# Nanobody variants against a stress-response A/B barrel protein

The target is a stress-response A/B barrel domain-containing protein from Actinomycetes.

Target sequence: MLEHYVLFAAAEGRDADLETALAEFTDAIAGDCAALHEISWGRNINPSGLQRGFGHGCLARLDDDGLSQYWDHPAHQRLLGQLDELCSERFAMDHHSGIATAATNLETPTTRSTR

Starting nanobody, numbered sequentially along the chain: QWQLVESGGGLVQAGGSLRLSCTASGFTVRNYAVGWYRQTAGNEREWVAWIYREGSIVYADSVKGRFTISRDNAKNTVYLQMNSLKPEDTAVYYCAARSYNRRIYKVYTYWGQGTPVTVSS

Computed backbone of the complex, before any changes:
């Protein structure tokens, strides 16, 4: 799996508009994009003071080769068209799911269809 | 309750064609994102062709121009027309549907049983 993170710094006075855009985006893409297995977004509630101006985040779990499908999805393209106005900064980070390299965990994560 | 049943797989010569069918029961395919995956032995399932809820269609690069996905809402069925088949298209083909429970932020994938396709040289 590919773990895809984006942190958002809302432009001044735009927090509520960004939240609306993120909610609409996730409602439109979740369960629609073939490569997308999990998605969530929320306010940054970290208490440590290390927020660095990033007040919101979005986490997506994708197929290892799924980023281009996710990026090209119409809902994601609509969000991209809004973000230049809504945000002053963004930070993106991707990594592969790392638990499999531990090898000894019987609780290895599995993403499975609903039965 | 939700079921997907594939049919139409088989053995075909390279350059040939097959049409796969996936009939759904317990839900209406028009209302969900649906499509086809394939899996070769020892590998993960890979996405092949997909219809978004709003009707847009996407294909994996490896099948563009050769495969066509469609749906017949009256028959609650999704089709995969496979033309110009190559030996590397040999796989078990799975129909899939996805749903989203917004209340708990949960994506569910429903799978068919799979239909084997073998493309001989």
């Amino acid at each position: 799996m590919l773990e895809h993170y984006v942190l958002f710094a809302a432009a001044e006075g735009r927090d509520a508009d960004l939240e609306t855009a993120l909610a609409e985006f996730t409602d439109a893409i979740a369960g629609d994009c073939a490569a997308l297995h999990e998605i969530s977004w929320g306010r940054n509630i970290n208490p440590s003071g290390l927020q660095r101006g990033f007040g919101h985040g979005c986490l997506a779990r994708l197929d290892d080769d799924g980023l281009s499908q996710y990026w090209d999805h119409p809902a994601h393209q609509r969000l991209l068209g809004q973000l230049d106005e809504l945000c002053s900064e963004r930070f993106a980070m991707d990594h592969h799911s790392g638990i499999a390299t531990a090898a000894t965990n019987l609780e290895t994560p599995t993403t499975r269809s609903t039965r | 309750q939700w079921q997907l049943v594939e049919s139409g797989g088989g053995l075909v010569q390279a350059g040939g064609s097959l049409r796969l069918s996936c009939t759904a029961s317990g839900f209406t395919v028009r209302n969900y994102a649906v499509g086809w995956y394939r899996q070769t032995a020892g590998n993960e399932r890979e996405w092949v062709a997909w219809i978004y809820r709003e009707g847009s269609i996407v294909y994996a690069d490896s099948v563009k121009g050769r495969f066509t996905i469609s749906r017949d809402n009256a028959k609650n069925t999704v089709y995969l027309q496979m033309n110009s088949l190559k030996p590397e298209d040999t796989a078990v083909y799975y129909c899939a549907a996805r749903s989203y429970n917004r209340r708990i932020y949960k994506v569910y994938t429903y799978w068919g049983q799979g239909t084997p396709v073998t493309v001989s040289s």

Every structure and binding outcome described here is computed, not measured.

Step 1. The starting design, the first template, receives R53->I + V107->S. In CDR2, R53 forms a salt bridge with target D32 and hydrogen-bonds to the backbone of D27, A28 and A30; in CDR3, V107 rests on target A30, G31 and H37. So changed, the binder is predicted to bind less strongly. No reliable pose emerges, and neither change can be blamed alone. Both are dropped.

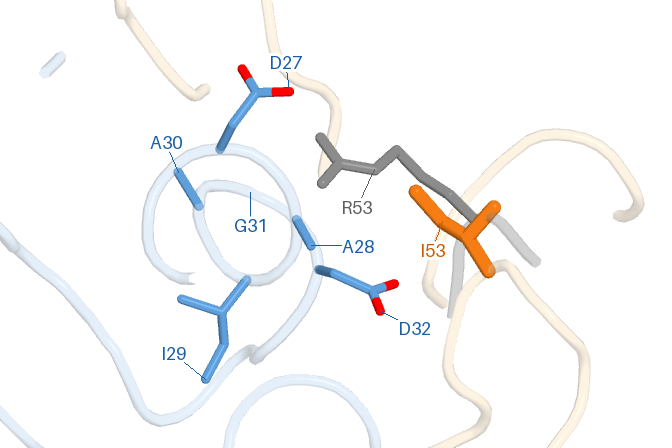
R53->I beside target D27 to D32, with the old side chain gray, the new one orange and target residues blue. Each close-up shows one of several predicted models, with close polar atoms joined by dashes; only those that persist from model to model count as bonds in the text.

Step 2. V107->L alters the side chain lying against target A30, G31 and H37. Judged against the template, the modelled hold is looser, so valine stays. The variant cannot be placed with confidence, but moving the branch point away from the backbone may spoil the fit.

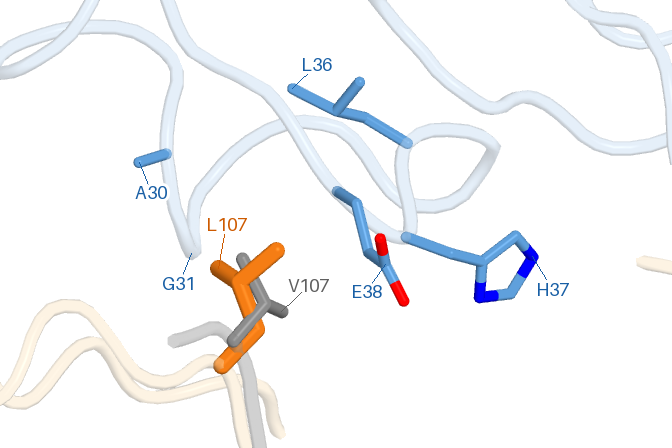
V107->L beside target A30, G31 and L36 to E38.

Step 3. V107->I replaces the same valine over target A30, G31 and H37. Per the model, this probably boosts affinity greatly, and the variant becomes the template. I107 keeps those partners, and binder R53 gains a hydrogen bond to the target's G31 backbone. Isoleucine retains valine's beta branch and adds a carbon, plausibly filling the site better.

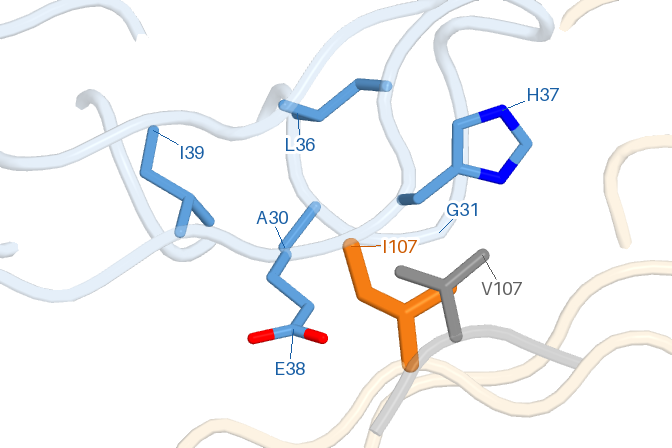
V107->I beside target A30, G31 and L36 to I39.

Step 4. R53->N replaces the arginine that pairs with target D32 and bonds to the backbone of A28, A30 and G31. With this change, the binder is expected to bind far less strongly, so arginine stays. N53 still hydrogen-bonds to D32, but the salt bridge and the bonds along the neighboring backbone vanish. Both reach and charge seem to matter.

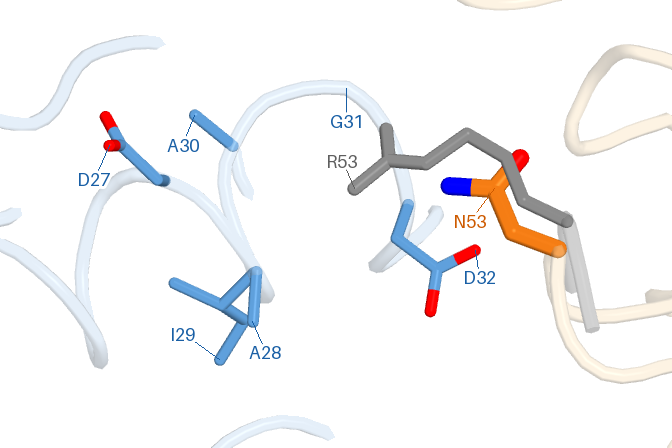
R53->N beside target D27 to D32.

Step 5. Y52->V replaces a CDR2 ring that lies against target D32 and H73. The predicted hold is far looser than the template's, and the change is dropped. V52 reaches only D32. Binder E54 now meets target P74, but binder R53 and R98 lose hydrogen bonds to target G31 and H37, respectively. Valine is probably too short to span from D32 to H73.

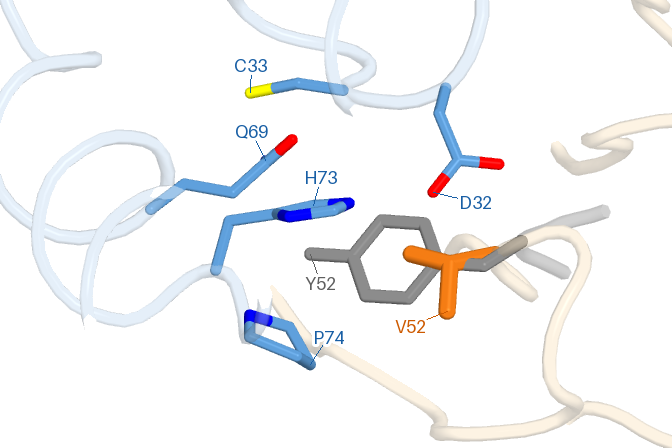
Y52->V beside target D32, H73 and P74.

Step 6. Y105->F removes a hydroxyl from a CDR3 residue with no lasting target contact. Per the model, this probably leaves affinity about the same, and the template stands. F105 is likewise unengaged, which would explain the indifference. Binder R98 loses its hydrogen bond to target H37 at no evident cost.

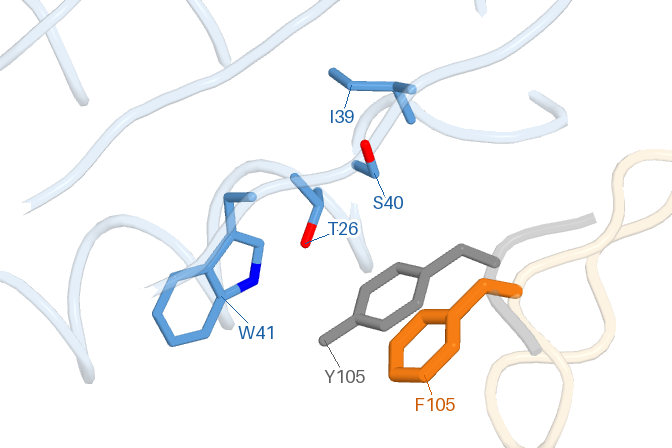
Y105->F with target T26 and I39 to W41.

Step 7. Y100->W + Y105->R changes CDR3, where Y100 touches target A30 and Y105 has no steady partner. Changed this way, the binder is predicted to bind more strongly, and both changes enter the template. W100 covers target T26 as well as A30 and hydrogen-bonds to D27, while R105 only grazes target W41. The contacts point to the larger ring and its NH donor, although no variant isolates either change.

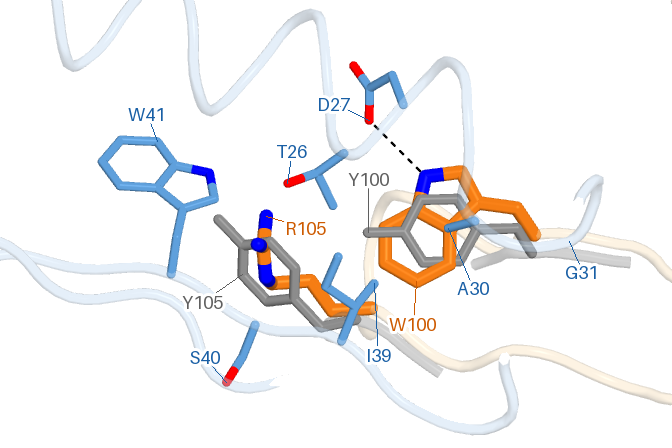
Y100->W + Y105->R with target T26, D27, A30 and W41.

Step 8. V29->I + I107->F alters a CDR1 residue without steady contact and the isoleucine now nestled among target A30, G31, L36, H37 and E38. Against the template, the computed hold is far looser, and neither change is kept. There is no trustworthy pose. An oversized ring at 107 is a plausible cause, but its effect is not separated from that of I29.

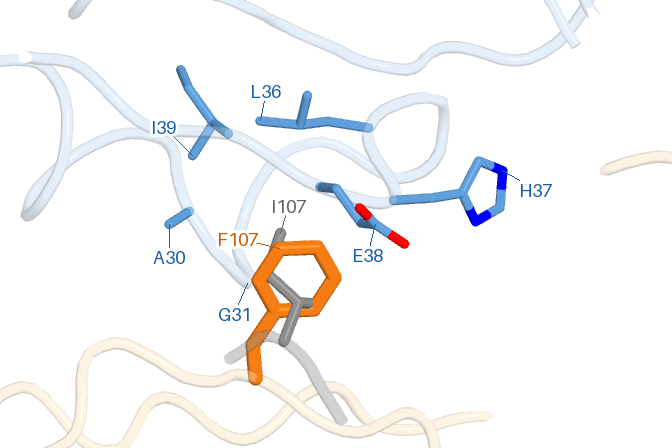
I107->F, laid onto the earlier design's pose, beside target A30, G31 and L36 to I39.

Step 9. W50->K + R98->I changes CDR2 and CDR3 together. W50 hydrogen-bonds to the target's D32 backbone and touches A34; R98 lies along target G31 and A34 and bonds to the backbone of A34 and L36. Per the model, the pair probably lowers affinity sharply, so the template stands. The pose is uncertain, and losing either hydrogen-bond donor could contribute.

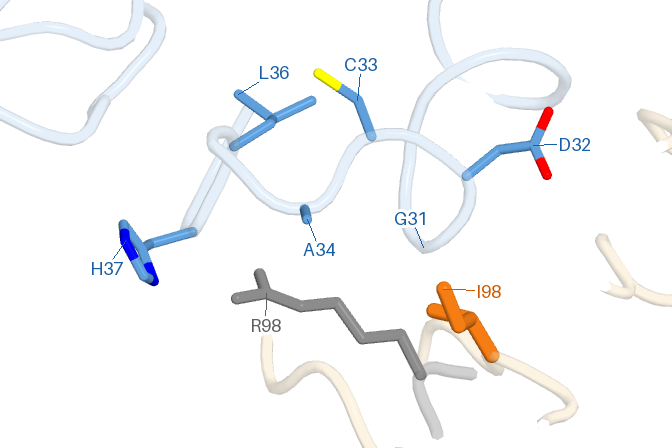
R98->I beside target G31 to A34, L36 and H37.

Step 10. W50->M replaces only the tryptophan that meets target D32 and A34. With it, the binder is expected to bind far less strongly, so tryptophan stays. M50 still touches A34 but cannot donate the bond to D32. The pose shifts, and binder R53 loses its bonds to the target's A30 and G31 backbone. The indole may help hold CDR2 in register with this loop.

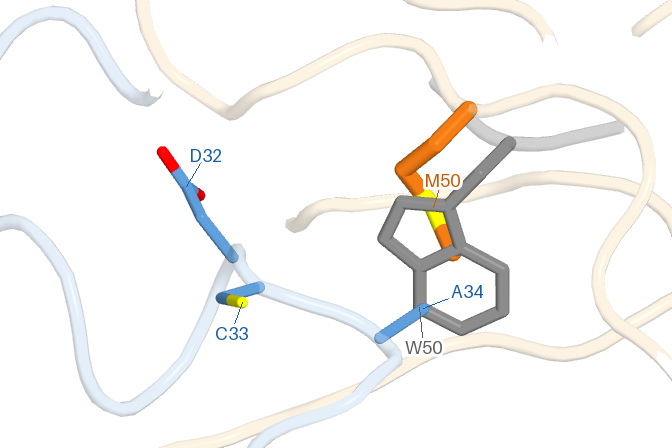
W50->M beside target D32, C33 and A34.

Step 11. Y52->G removes the side chain resting on target D32, H73 and P74. The modelled hold is looser than the template's, and tyrosine stays. G52 scarcely reaches D32 and the pose moves: binder W100 settles against target D27, while binder R53 loses its bond to target G31. As with valine, the missing ring is the likely cause.

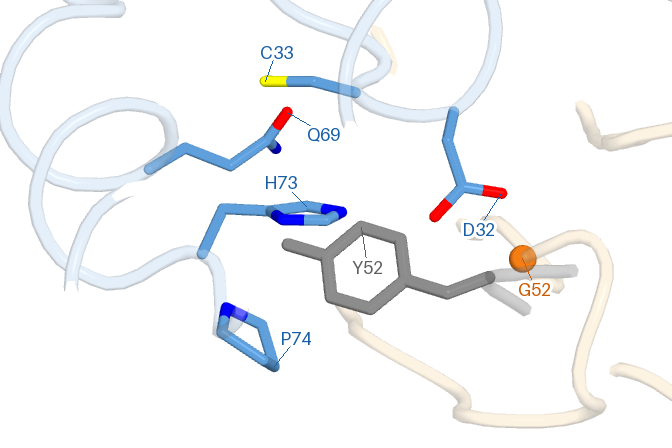
Y52->G beside target D32, H73 and P74.

Step 12. I107->L puts an isomer in place of the residue touching target A30, G31, L36, H37 and E38. The model suggests that this lowers affinity, so isoleucine stays. L107 retains only A30 and H37, and binder Y52 leaves target P74. Since side-chain size is unchanged, shape probably explains the difference.

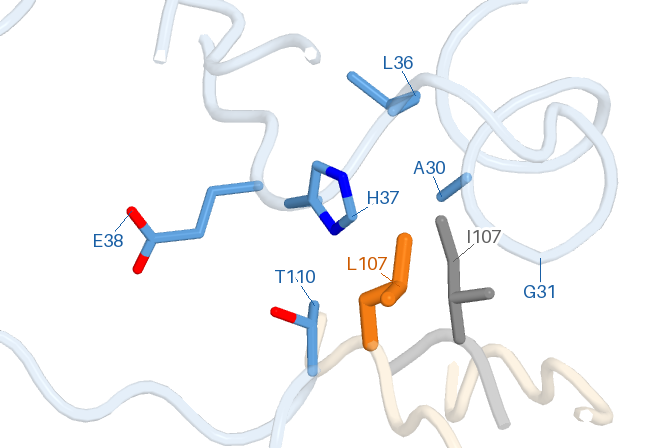
I107->L beside target A30, G31 and L36 to E38.

Step 13. R98->K replaces the arginine that lies on target G31 and A34 and bonds to the backbone of A34 and L36. So changed, the binder is predicted to bind more strongly, and it becomes the template. K98 gives up the A34 hydrogen bond, keeps the other contacts and adds target C33, while binder Y37 closes against target A34. A slimmer cation may sit more snugly in this loop.

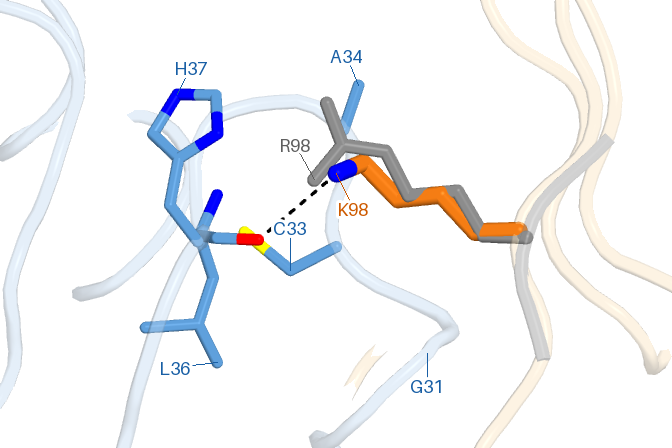
R98->K beside target G31, C33, A34 and L36.

Step 14. R105->Y + I107->D changes an arginine that skims target T26, S40 and W41, and the isoleucine against target A30, L36, H37 and E38. Judged against the template, the predicted hold is far looser, and both are dropped. In a shifted pose, Y105 makes a backbone hydrogen bond with target I39, and D107 bonds to the target's G31 and H37 backbone. Binder W100 loses its bond to target D27. Burying a charge at 107 may cost more than the new bonds repay, though neither change is isolated.

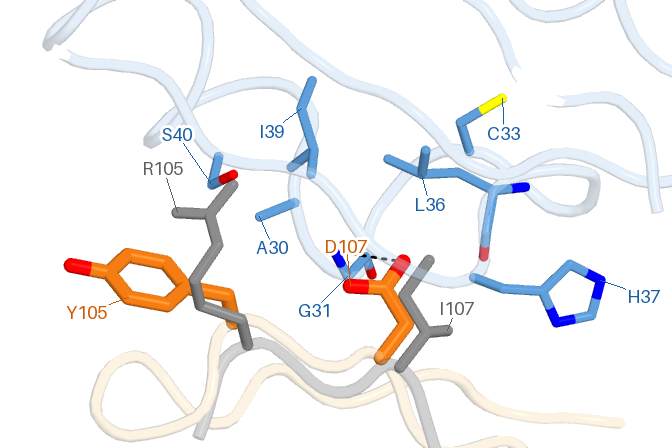
R105->Y + I107->D, with the old binder laid onto the new pose, beside target G31, H37, I39 and S40.

Step 15. I107->L is now made alongside K98, where the isoleucine meets target A30, L36, H37 and E38. Per the model, it probably lowers affinity here too, and the template stands. L107 trades target E38 for G31. Binder W100 and R105 gain contacts, but binder R102 loses its salt bridge to target D27. Leucine's shape may force CDR3 into a less favorable position.

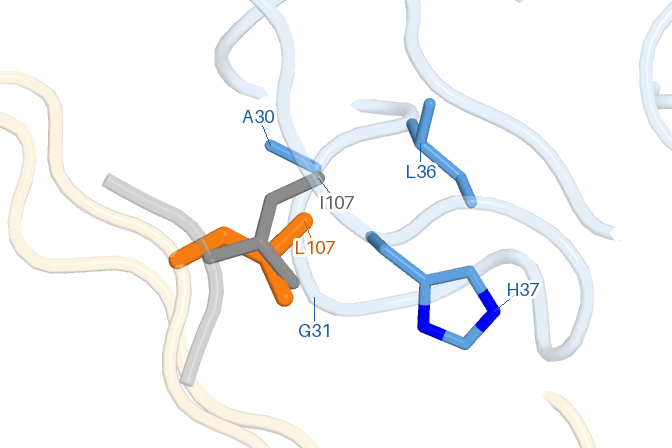
I107->L, with the old binder laid onto the new pose, beside target A30, G31, L36 and H37.

Step 16. V58->N alters a CDR2 residue that only brushes target Q69. With this change, the binder is expected to bind less strongly, so valine stays. N58 brushes Q69 just as lightly, and the contacts do not explain the loss.

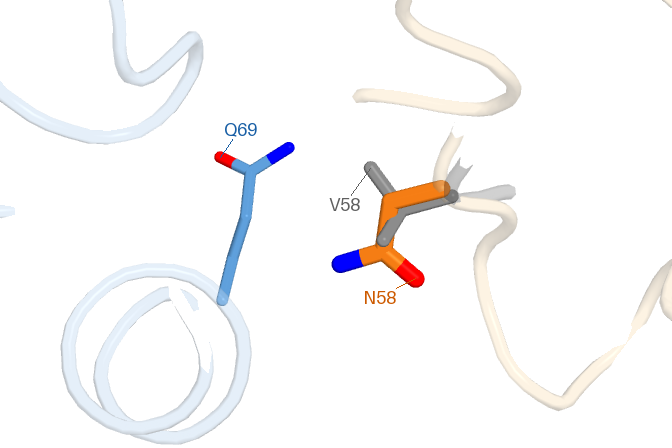
V58->N beside target Q69.

Step 17. A33->S + I107->T adds hydroxyls where CDR1's A33 touches target D32 and I107 touches target A30, L36, H37 and E38. The computed hold is far looser than the template's, and neither is kept. S33 gains hydrogen bonds to the target's G31 and D32 backbone, but T107 makes only glancing contact. Lost nonpolar packing at 107 is a plausible cause, although the serine may share the blame.

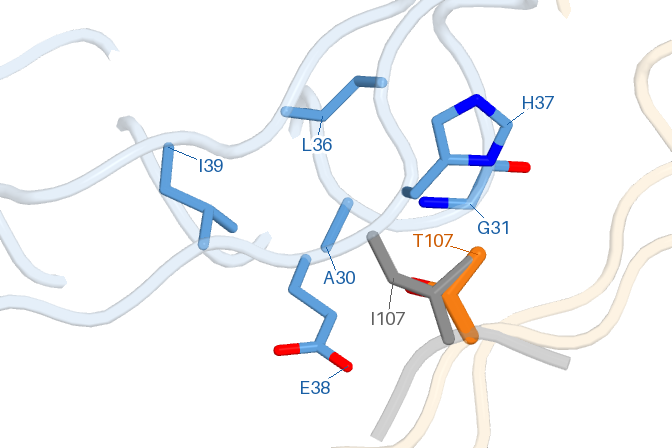
I107->T beside target A30, G31 and L36 to I39.

Step 18. S99->E puts a charge on a CDR3 residue in faint contact with target G31. Per the model, this probably makes little difference to affinity, and serine stays. E99 touches G31 no more closely, suggesting that this side chain contributes little.

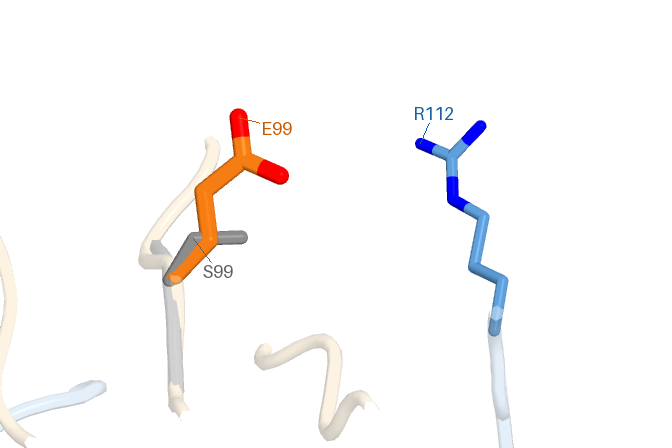
S99->E, with the old binder laid onto the new pose, shown with target R112.

The best design overall carries R98->K + Y100->W + Y105->R + V107->I and is predicted to bind far more strongly than the start, with a confidently modelled interface.

Final sequence: QWQLVESGGGLVQAGGSLRLSCTASGFTVRNYAVGWYRQTAGNEREWVAWIYREGSIVYADSVKGRFTISRDNAKNTVYLQMNSLKPEDTAVYYCAAKSWNRRIRKIYTYWGQGTPVTVSS

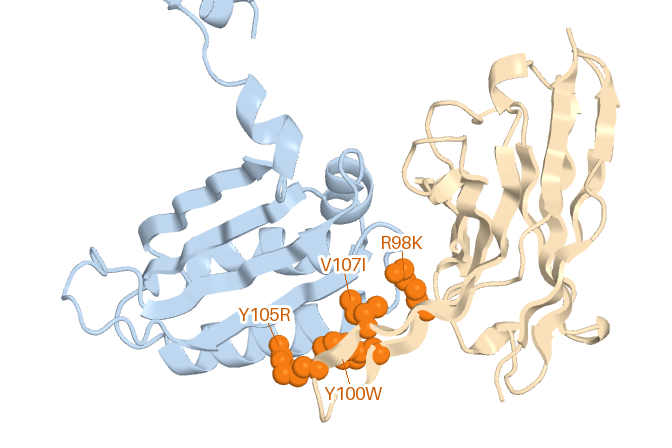
The whole final complex, with the target pale blue, the binder pale orange and side chains that differ from the start as orange spheres.

The predictions favor a binder that surrounds the target's T26 to E38 stretch and offers hydrogen-bond donors to its backbone. In CDR2, that means a long, positive arginine at 53 for target D32 and the backbone before it, tryptophan at 50 for the D32 backbone, and a tyrosine ring at 52 to reach target H73. In CDR3, they favor nonpolar, beta-branched isoleucine at 107, against target A30 and L36 to E38, and lysine over arginine at 98. Tryptophan at 100, over target T26 and D27, is favored together with arginine at 105. Binder Y37 and R102, never varied, add a hydrogen bond to target A34 and a salt bridge to target D27, respectively.

The predictions argue against shrinking binder positions 50, 52 or 53, against asparagine at 58, and against leucine at 107. Polar, charged and aromatic residues at 107 also look unfavorable, though each appears only alongside another change. Binder positions 99 and 105 hardly engage the target and seem to leave the most freedom.